Q: The target is a glutaredoxin domain-containing protein from Ceratocystidaceae.

Target sequence: MTSATERVAELTKEPIVLFTKSWCPYCTDSKNVFKKLGYQFTVYDLDQMSDGNELQDALEQVTGQRTVPNNFIGGKSVGGNSDLQALYAKGKLAGLLEAAGAVKV

Starting minibinder: SNEGRRALRTEIRMIRRSIRQARGMPEFGDEGMRELRELLREQREALRNATDEEMKEAAKEFEEEAKEIMEKYLPN

Predicted starting complex, target first:
């Protein structure tokens, strides 16, 4: 049985990974940042996954944040929607995405 | 500076949207709805009474509280 922490590491191997819930308006705003910039990104809706609660516990252990969205770039959490919006506003997001090997659509 | 006021108004809009979505989720329950509505009242009070810097800090705290309420009462 793979631990939830190991599963988080597996799921965040892609350059851009968002852990979300399907009803969450803050998650929609985070998705829109990557859509607006034209990047491919992976979404895991925790409320649609059988191990979603385990993953949320593991996300809290790994990142210190239990709430969604939890935005990962290059295998590292950059935080929630407000954290992502701040990186974008400061012009720091493009460098992180390039370093992570993010793919444009 | 209007940064704090803008941040707080954004949070008010997000809570109103969260309340609308929670109405479509009867399992969310009356207590969760009550907590979201109380948070909205607090945000409006801060908008009237706080300095811009207090509004900036409050908006960060309100966002986290809103997300915690949604997590606490969200059905799995």
């Amino acid at each position: 049985m793979t631990s939830a922490t190991e599963r988080v590491a597996e799921l965040t191997k892609e350059p851009i990974v968002l852990f979300t819930k399907s009803w969450c308006p803050y998650c929609t705003d985070s998705k829109n940042v990557f859509k607006k910039l034209g990047y491919q990104f992976t979404v895991y809706d925790l409320d649609q996954m059988s191990d979603g609660n385990e993953l949320q516990d593991a996300l809290e252990q790994v990142t210190g944040q239990r709430t969604v969205p939890n935005n990962f770039i290059g295998g590292k959490s950059v935080g929630g929607n407000s954290d992502l919006q701040a990186l974008y506003a400061k012009g720091k997001l493009a460098g992180l995405l390039e370093a992570a090997g993010a793919v444009k659509v | 500076s209007n940064e704090g006021r803008r941040a707080l108004r954004t949070e008010i809009r997000m809570i109103r949207r969260s309340i609308r979505q929670a109405r479509g989720m009867p399992e969310f329950g009356d207590e969760g709805m009550r907590e979201l509505r109380e948070l909205l009242r607090e945000q409006r009070e801060a908008l009237r009474n706080a300095t811009d810097e207090e509004m900036k800090e409050a908006a960060k705290e309100f966002e986290e509280e809103a997300k915690e309420i949604m997590e606490k009462y969200l059905p799995n």

All structures and binding outcomes here come from computation, not measurement.

What do the binder replacements p.Glu11Ile and p.Ser18Asn do in helix 1?

A: Predicted binding is reduced, so both are dropped. Neither this mutant nor its parent, the starting design, docks reliably, so contacts cannot explain why.

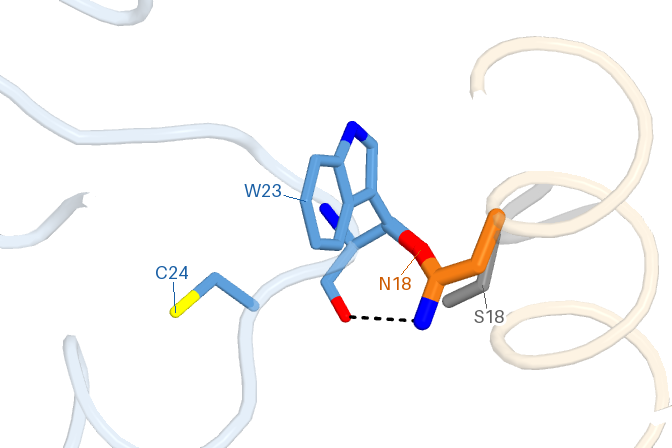
Replacement p.Ser18Asn near target Trp23 and Cys24, with the parent overlaid on the mutant's pose, the old side chain gray, the new orange and target residues blue. Throughout, dashed lines are the polar contacts of just the one model drawn; a bond that most other predictions lack is treated as absent in the text.

Q: What about p.Glu63Trp, in helix 3 of the starting design?

A: It gives a predicted loss. The binder's placement remains uncertain, and the parent stays.

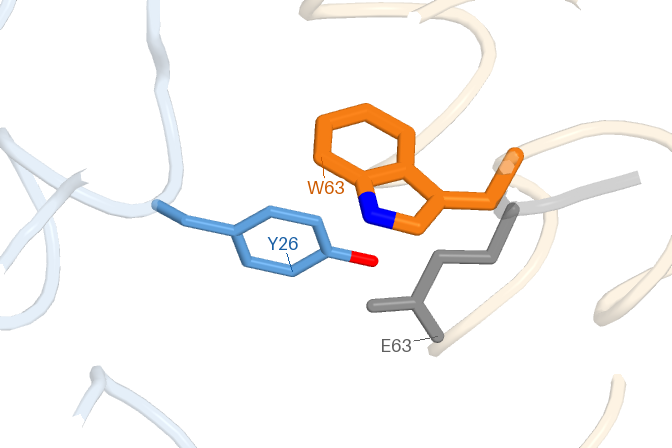
Replacement p.Glu63Trp near target Tyr26, with the parent overlaid on the mutant's pose.

Q: And p.Arg17Leu in helix 1, with p.Ala66Glu and p.Glu68Lys in helix 3?

A: Together they reduce predicted binding and are dropped. Again there is no trustworthy interface to interpret.

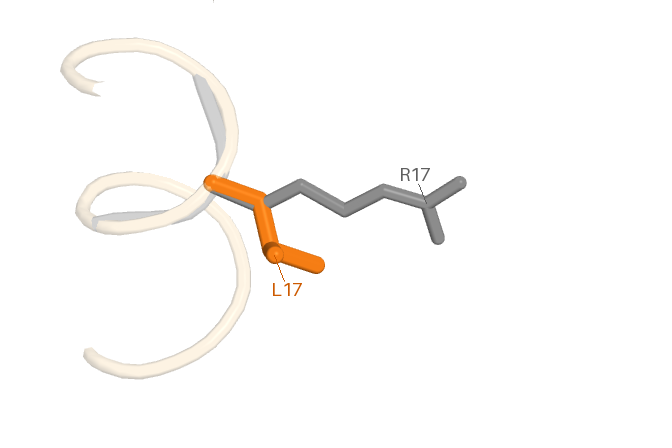
Replacement p.Arg17Leu, with the parent overlaid on the mutant's pose and no target residue nearby.

Q: How does p.Lys67Gln fare in helix 3?

A: Predicted binding is improved, and this mutant becomes the parent. It now docks convincingly, with Gln67 resting against target Tyr26 and Thr67 and hydrogen bonding to the target's Val68 backbone. A neutral amide, able to donate and accept hydrogen bonds, may suit this spot better than a charged lysine.

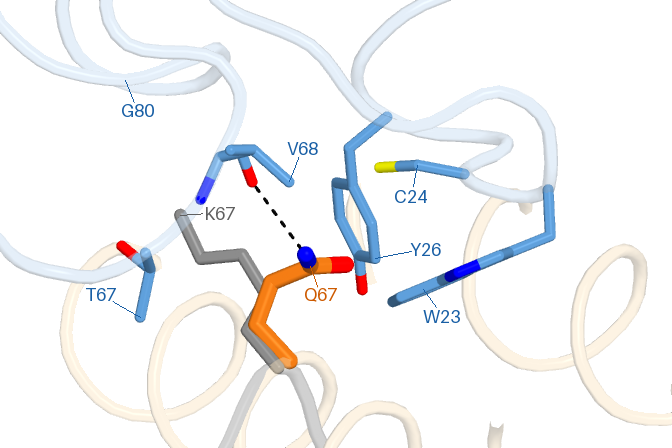
Replacement p.Lys67Gln among target Trp23, Tyr26, Thr67 and Val68.

Q: What follows from p.Glu3Val and p.Gln21Tyr in helix 1?

A: A predicted gain, so both are kept. Binder position 21 trades a hydrogen bond to the backbone of target Trp23 for packing against that residue, which binder Gln67 now also meets. Position 3 gives up a glancing contact with target Lys90. Aromatic packing plausibly helps, though neither replacement is tested alone.

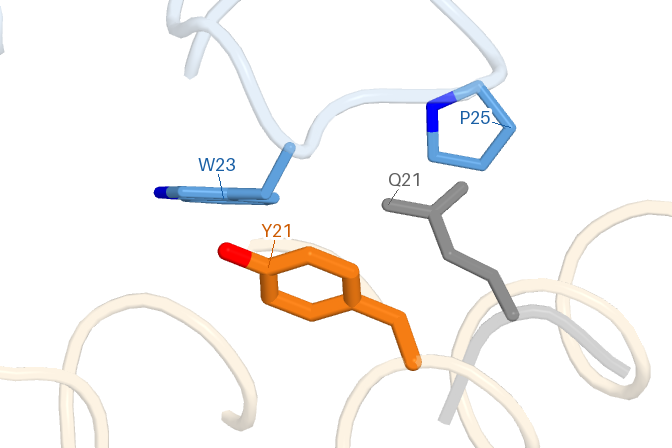
Replacement p.Gln21Tyr beside target Trp23 and Pro25.

Q: And p.Phe62Tyr with p.Ala66Gln, in helix 3?

A: The pair improves predicted binding and is carried forward. Gln66 hydrogen bonds to target Tyr26, where alanine packed, while position 62 stops brushing that ring. The binder also shifts, breaking its Lys60 salt bridge to target Asp83 and its Glu63 hydrogen bond to the target's Asn81 backbone. No single change can take the credit.

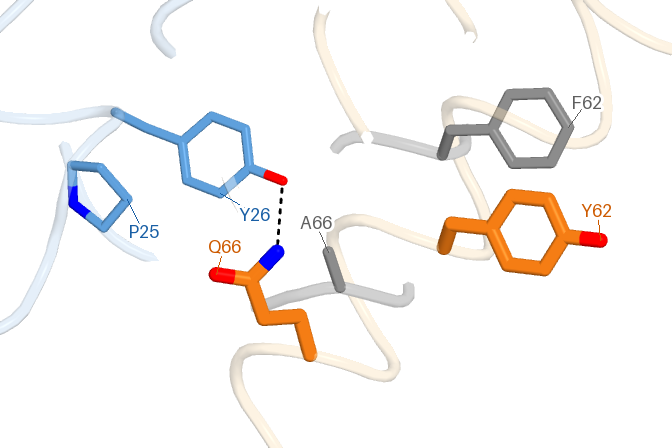
Replacements p.Ala66Gln and p.Phe62Tyr near target Pro25 and Tyr26.

Q: What does p.Glu63Pro do in that helix?

A: It brings a predicted gain and joins the parent. Proline lies against target Tyr26, as glutamate did, and binder Glu64 now reaches target Thr67. Proline often strains a helix, but its compact, uncharged ring may fit well here.

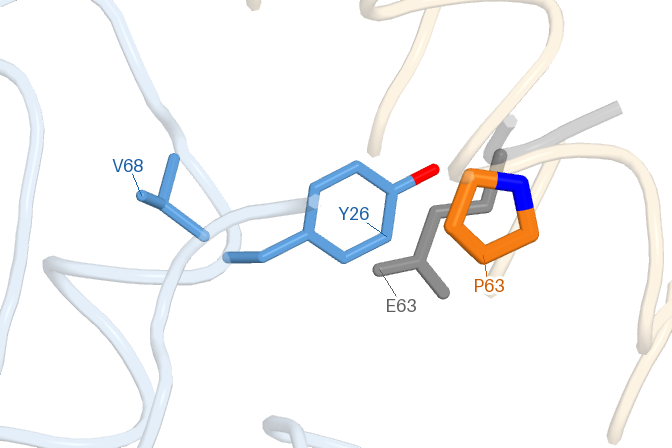
Replacement p.Glu63Pro beside target Tyr26 and Val68.

Q: And p.Pro63Trp at the same position?

A: The predicted loss is large, so proline stays. Tryptophan touches target Trp23, Cys24, Tyr26 and Thr67 and hydrogen bonds to the Val68 backbone. Binder Thr10 and Gln67 add contacts too. However, target Tyr26 loses its packing with binder Glu11 and its hydrogen bond with Gln66, while binder Met14 leaves target Asp29. The bulky ring seems to make its contacts at the expense of the surrounding fit.

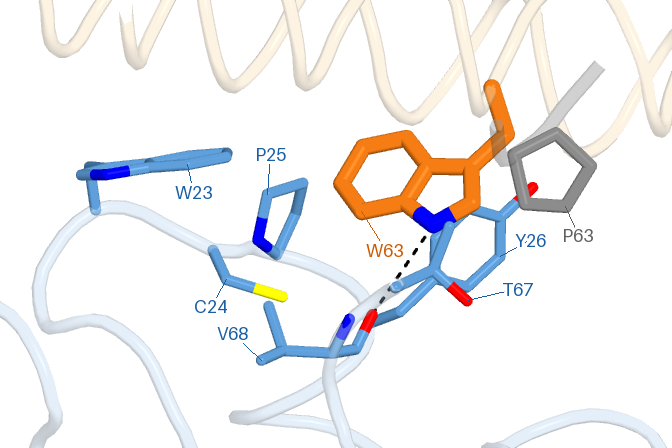
Replacement p.Pro63Trp among target Trp23, Cys24, Tyr26, Thr67 and Val68.

Q: What about p.Arg17Leu in helix 1, p.Glu71Gln in helix 3 and p.Asn76Ala in the tail?

A: Predicted binding is reduced, and none is kept. Leu17 still touches target Pro25 but lacks arginine's hydrogen bond to that backbone and its salt bridge to target Asp29. Gln71 stays against target Trp23, exchanges a salt bridge with target Lys21 for a hydrogen bond, and loses target Gln56. Position 76 no longer grazes target Asn53, and binder Gln66 switches from hydrogen bonding to packing at target Tyr26. The missing charge pairs are a likely cause.

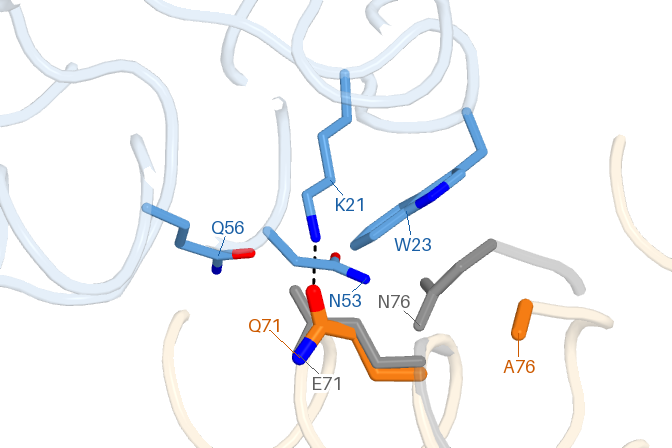
Replacements p.Glu71Gln and p.Asn76Ala near target Lys21, Trp23, Asn53 and Gln56.

Q: How does p.Asp52Glu fare in helix 3?

A: Predicted binding is essentially unchanged, so the parent stands. Neither acid holds a contact with the target, although binder Asn76 picks up contacts with target Lys21 and Asn53.

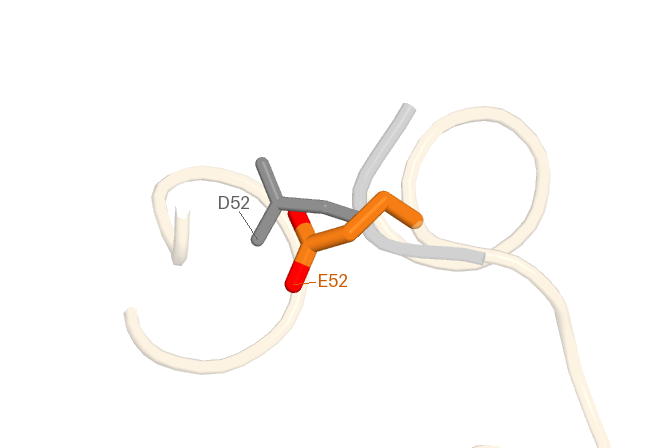
Replacement p.Asp52Glu, with no target residue close enough to show.

Q: What happens with p.Pro63Arg, also in helix 3?

A: The result is a predicted loss, and the parent keeps its proline. Arginine still rests against target Tyr26, but binder Met14 comes away from target Asp29, as it does in the tryptophan mutant. A long side chain here may disturb how helix 1 sits.

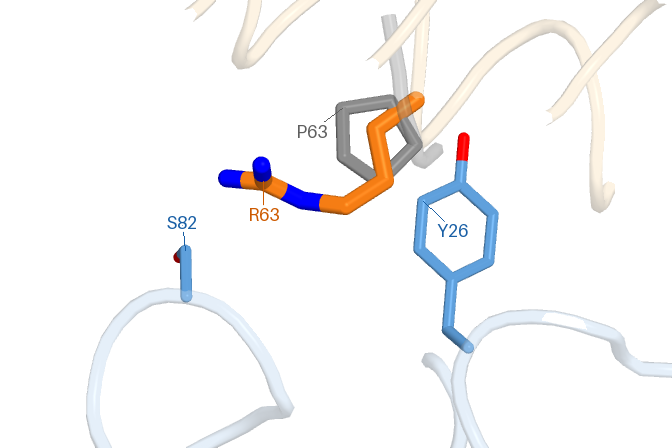
Replacement p.Pro63Arg near target Tyr26 and Ser82.

Q: What comes of p.Met25Glu and p.Phe28Met in a loop, with p.Met33Ile in helix 2?

A: This mutant shows a predicted gain and becomes the parent. None of these positions steadily touches the target before or after, but binder Asn76 gains hydrogen bonds to target Lys21 and Gln56 and packing against Asn53. The effect may be indirect, and the contacts do not reveal which replacement matters.

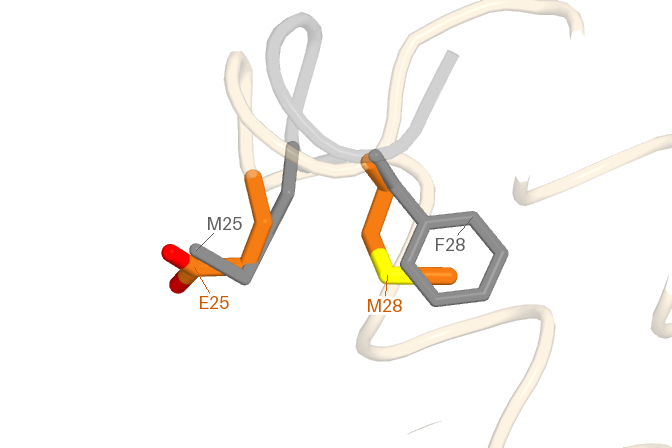
Replacements p.Met25Glu and p.Phe28Met, with no target residue near enough to draw.

Q: And p.Ser18Thr in helix 1, combined with p.Pro63Arg in helix 3?

A: Predicted binding stays about level, and neither is adopted. Ser18 skims target Trp23 and Pro25, whereas threonine skims only Pro25. Position 63 remains against target Tyr26, but binder Glu64 parts from target Thr67. Arginine alone gives a predicted loss in the earlier parent, so either Thr18 or the altered parent may offset it. The contacts do not settle which.

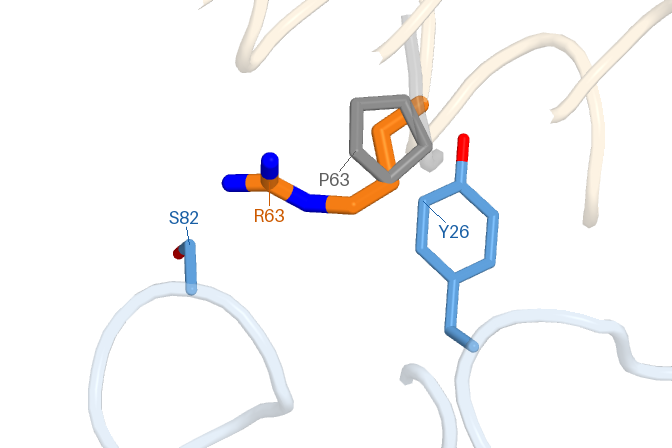
Replacement p.Pro63Arg beside target Tyr26 and Ser82.

Q: What do p.Glu11Leu in helix 1 and p.Glu71Gln in helix 3 do?

A: They sharply reduce predicted binding and are dropped. In the parent, Glu11 lies against target Tyr26 and hydrogen bonds to it. Glu71 forms a salt bridge with target Lys21, touches Trp23 and hydrogen bonds to Gln56. The mutant no longer docks reliably, so its contacts are unknown. Leucine's side chain cannot hydrogen bond and glutamine has no charge, so anchors on both helices may fail together.

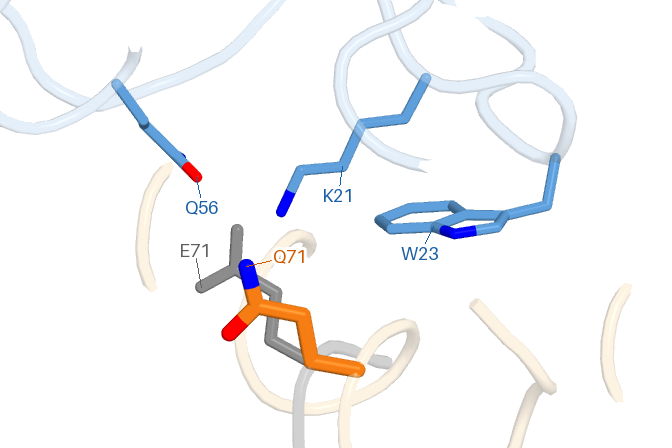
Replacement p.Glu71Gln near target Lys21, Trp23 and Gln56.

Q: How about p.Arg17Asn in helix 1 with p.Gln66Met in helix 3?

A: That pair gives a predicted loss, leaving the parent in place. Asn17 still meets target Pro25, but without the backbone hydrogen bond or the salt bridge to target Asp29, which pairs with binder Arg13 instead. Met66 packs against target Pro25 and Tyr26 in place of glutamine's hydrogen bond to Tyr26. The new contacts apparently do not make up for the polar ones given up.

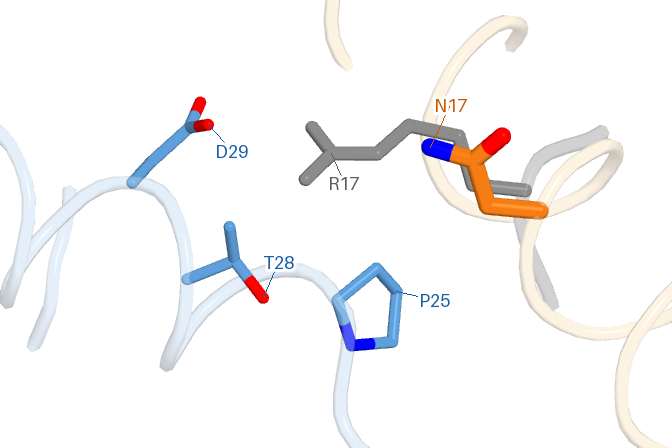
Replacement p.Arg17Asn near target Pro25, Thr28 and Asp29.

Q: And p.Gln67Asn in helix 3 with p.Asn76Arg in the tail?

A: Predicted binding is reduced, so neither is kept. Like glutamine, Asn67 touches target Trp23 and Thr67 and hydrogen bonds to the Val68 backbone, and binder Gln66 adds packing against target Tyr26. Arg76 holds on to target Asn53 but loses asparagine's hydrogen bonds to target Lys21 and Gln56 and its contact with Asp47. A long, positive side chain may fit poorly near target Lys21, though the shorter amide at position 67 could also contribute.

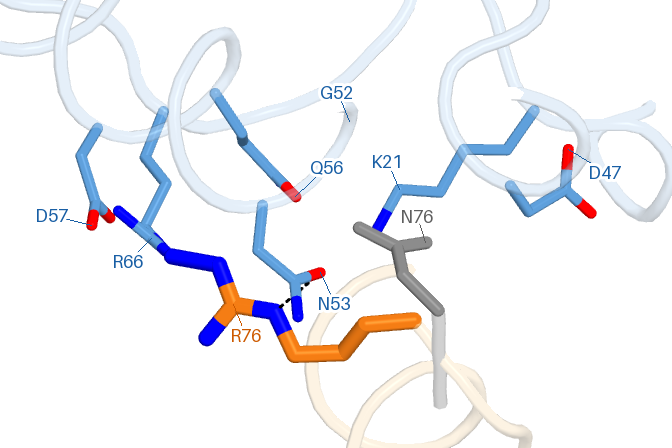
Replacement p.Asn76Arg among target Lys21, Asp47, Asn53 and Gln56.

Q: Which design is best overall?

A: The current parent, with a large predicted gain over the start and a confidently modelled interface. It carries p.Glu3Val, p.Gln21Tyr, p.Met25Glu, p.Phe28Met, p.Met33Ile, p.Phe62Tyr, p.Glu63Pro, p.Ala66Gln and p.Lys67Gln.

Final minibinder: SNVGRRALRTEIRMIRRSIRYARGEPEMGDEGIRELRELLREQREALRNATDEEMKEAAKEYPEEQQEIMEKYLPN

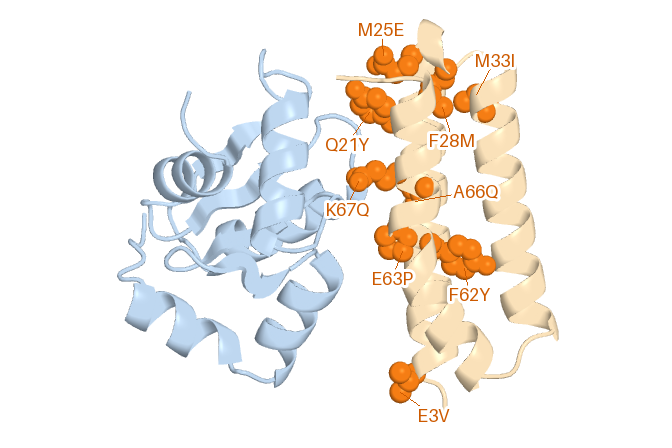
The whole final complex, with the target pale blue, the binder pale orange and side chains that differ from the start as orange spheres.

Q: What does this target want from a binder?

A: The predictions favor helices 1 and 3 packed around target Trp23, Pro25 and Tyr26. Binder Tyr21, Met70 and the nearby Leu74 offer aromatic or hydrophobic side chains to Trp23, while Met14 and a compact Pro63 cover Tyr26. Binder Gln67, the replacement that first brings reliable docking, supplies a neutral amide for the target's Val68 backbone and joins binder Glu64 against target Thr67.

Around that center, they favor matched polar partners: binder Arg17 for target Asp29, Glu71 for target Lys21, and Glu11 and Gln66 for hydrogen bonds to target Tyr26. A small amide at binder position 76 suits target Lys21, Asn53 and Gln56.

They argue against lysine at binder position 67 and against bulk at 63, especially tryptophan. They also disfavor removing the charges at binder positions 11, 17 and 71, although that evidence comes only from combined replacements.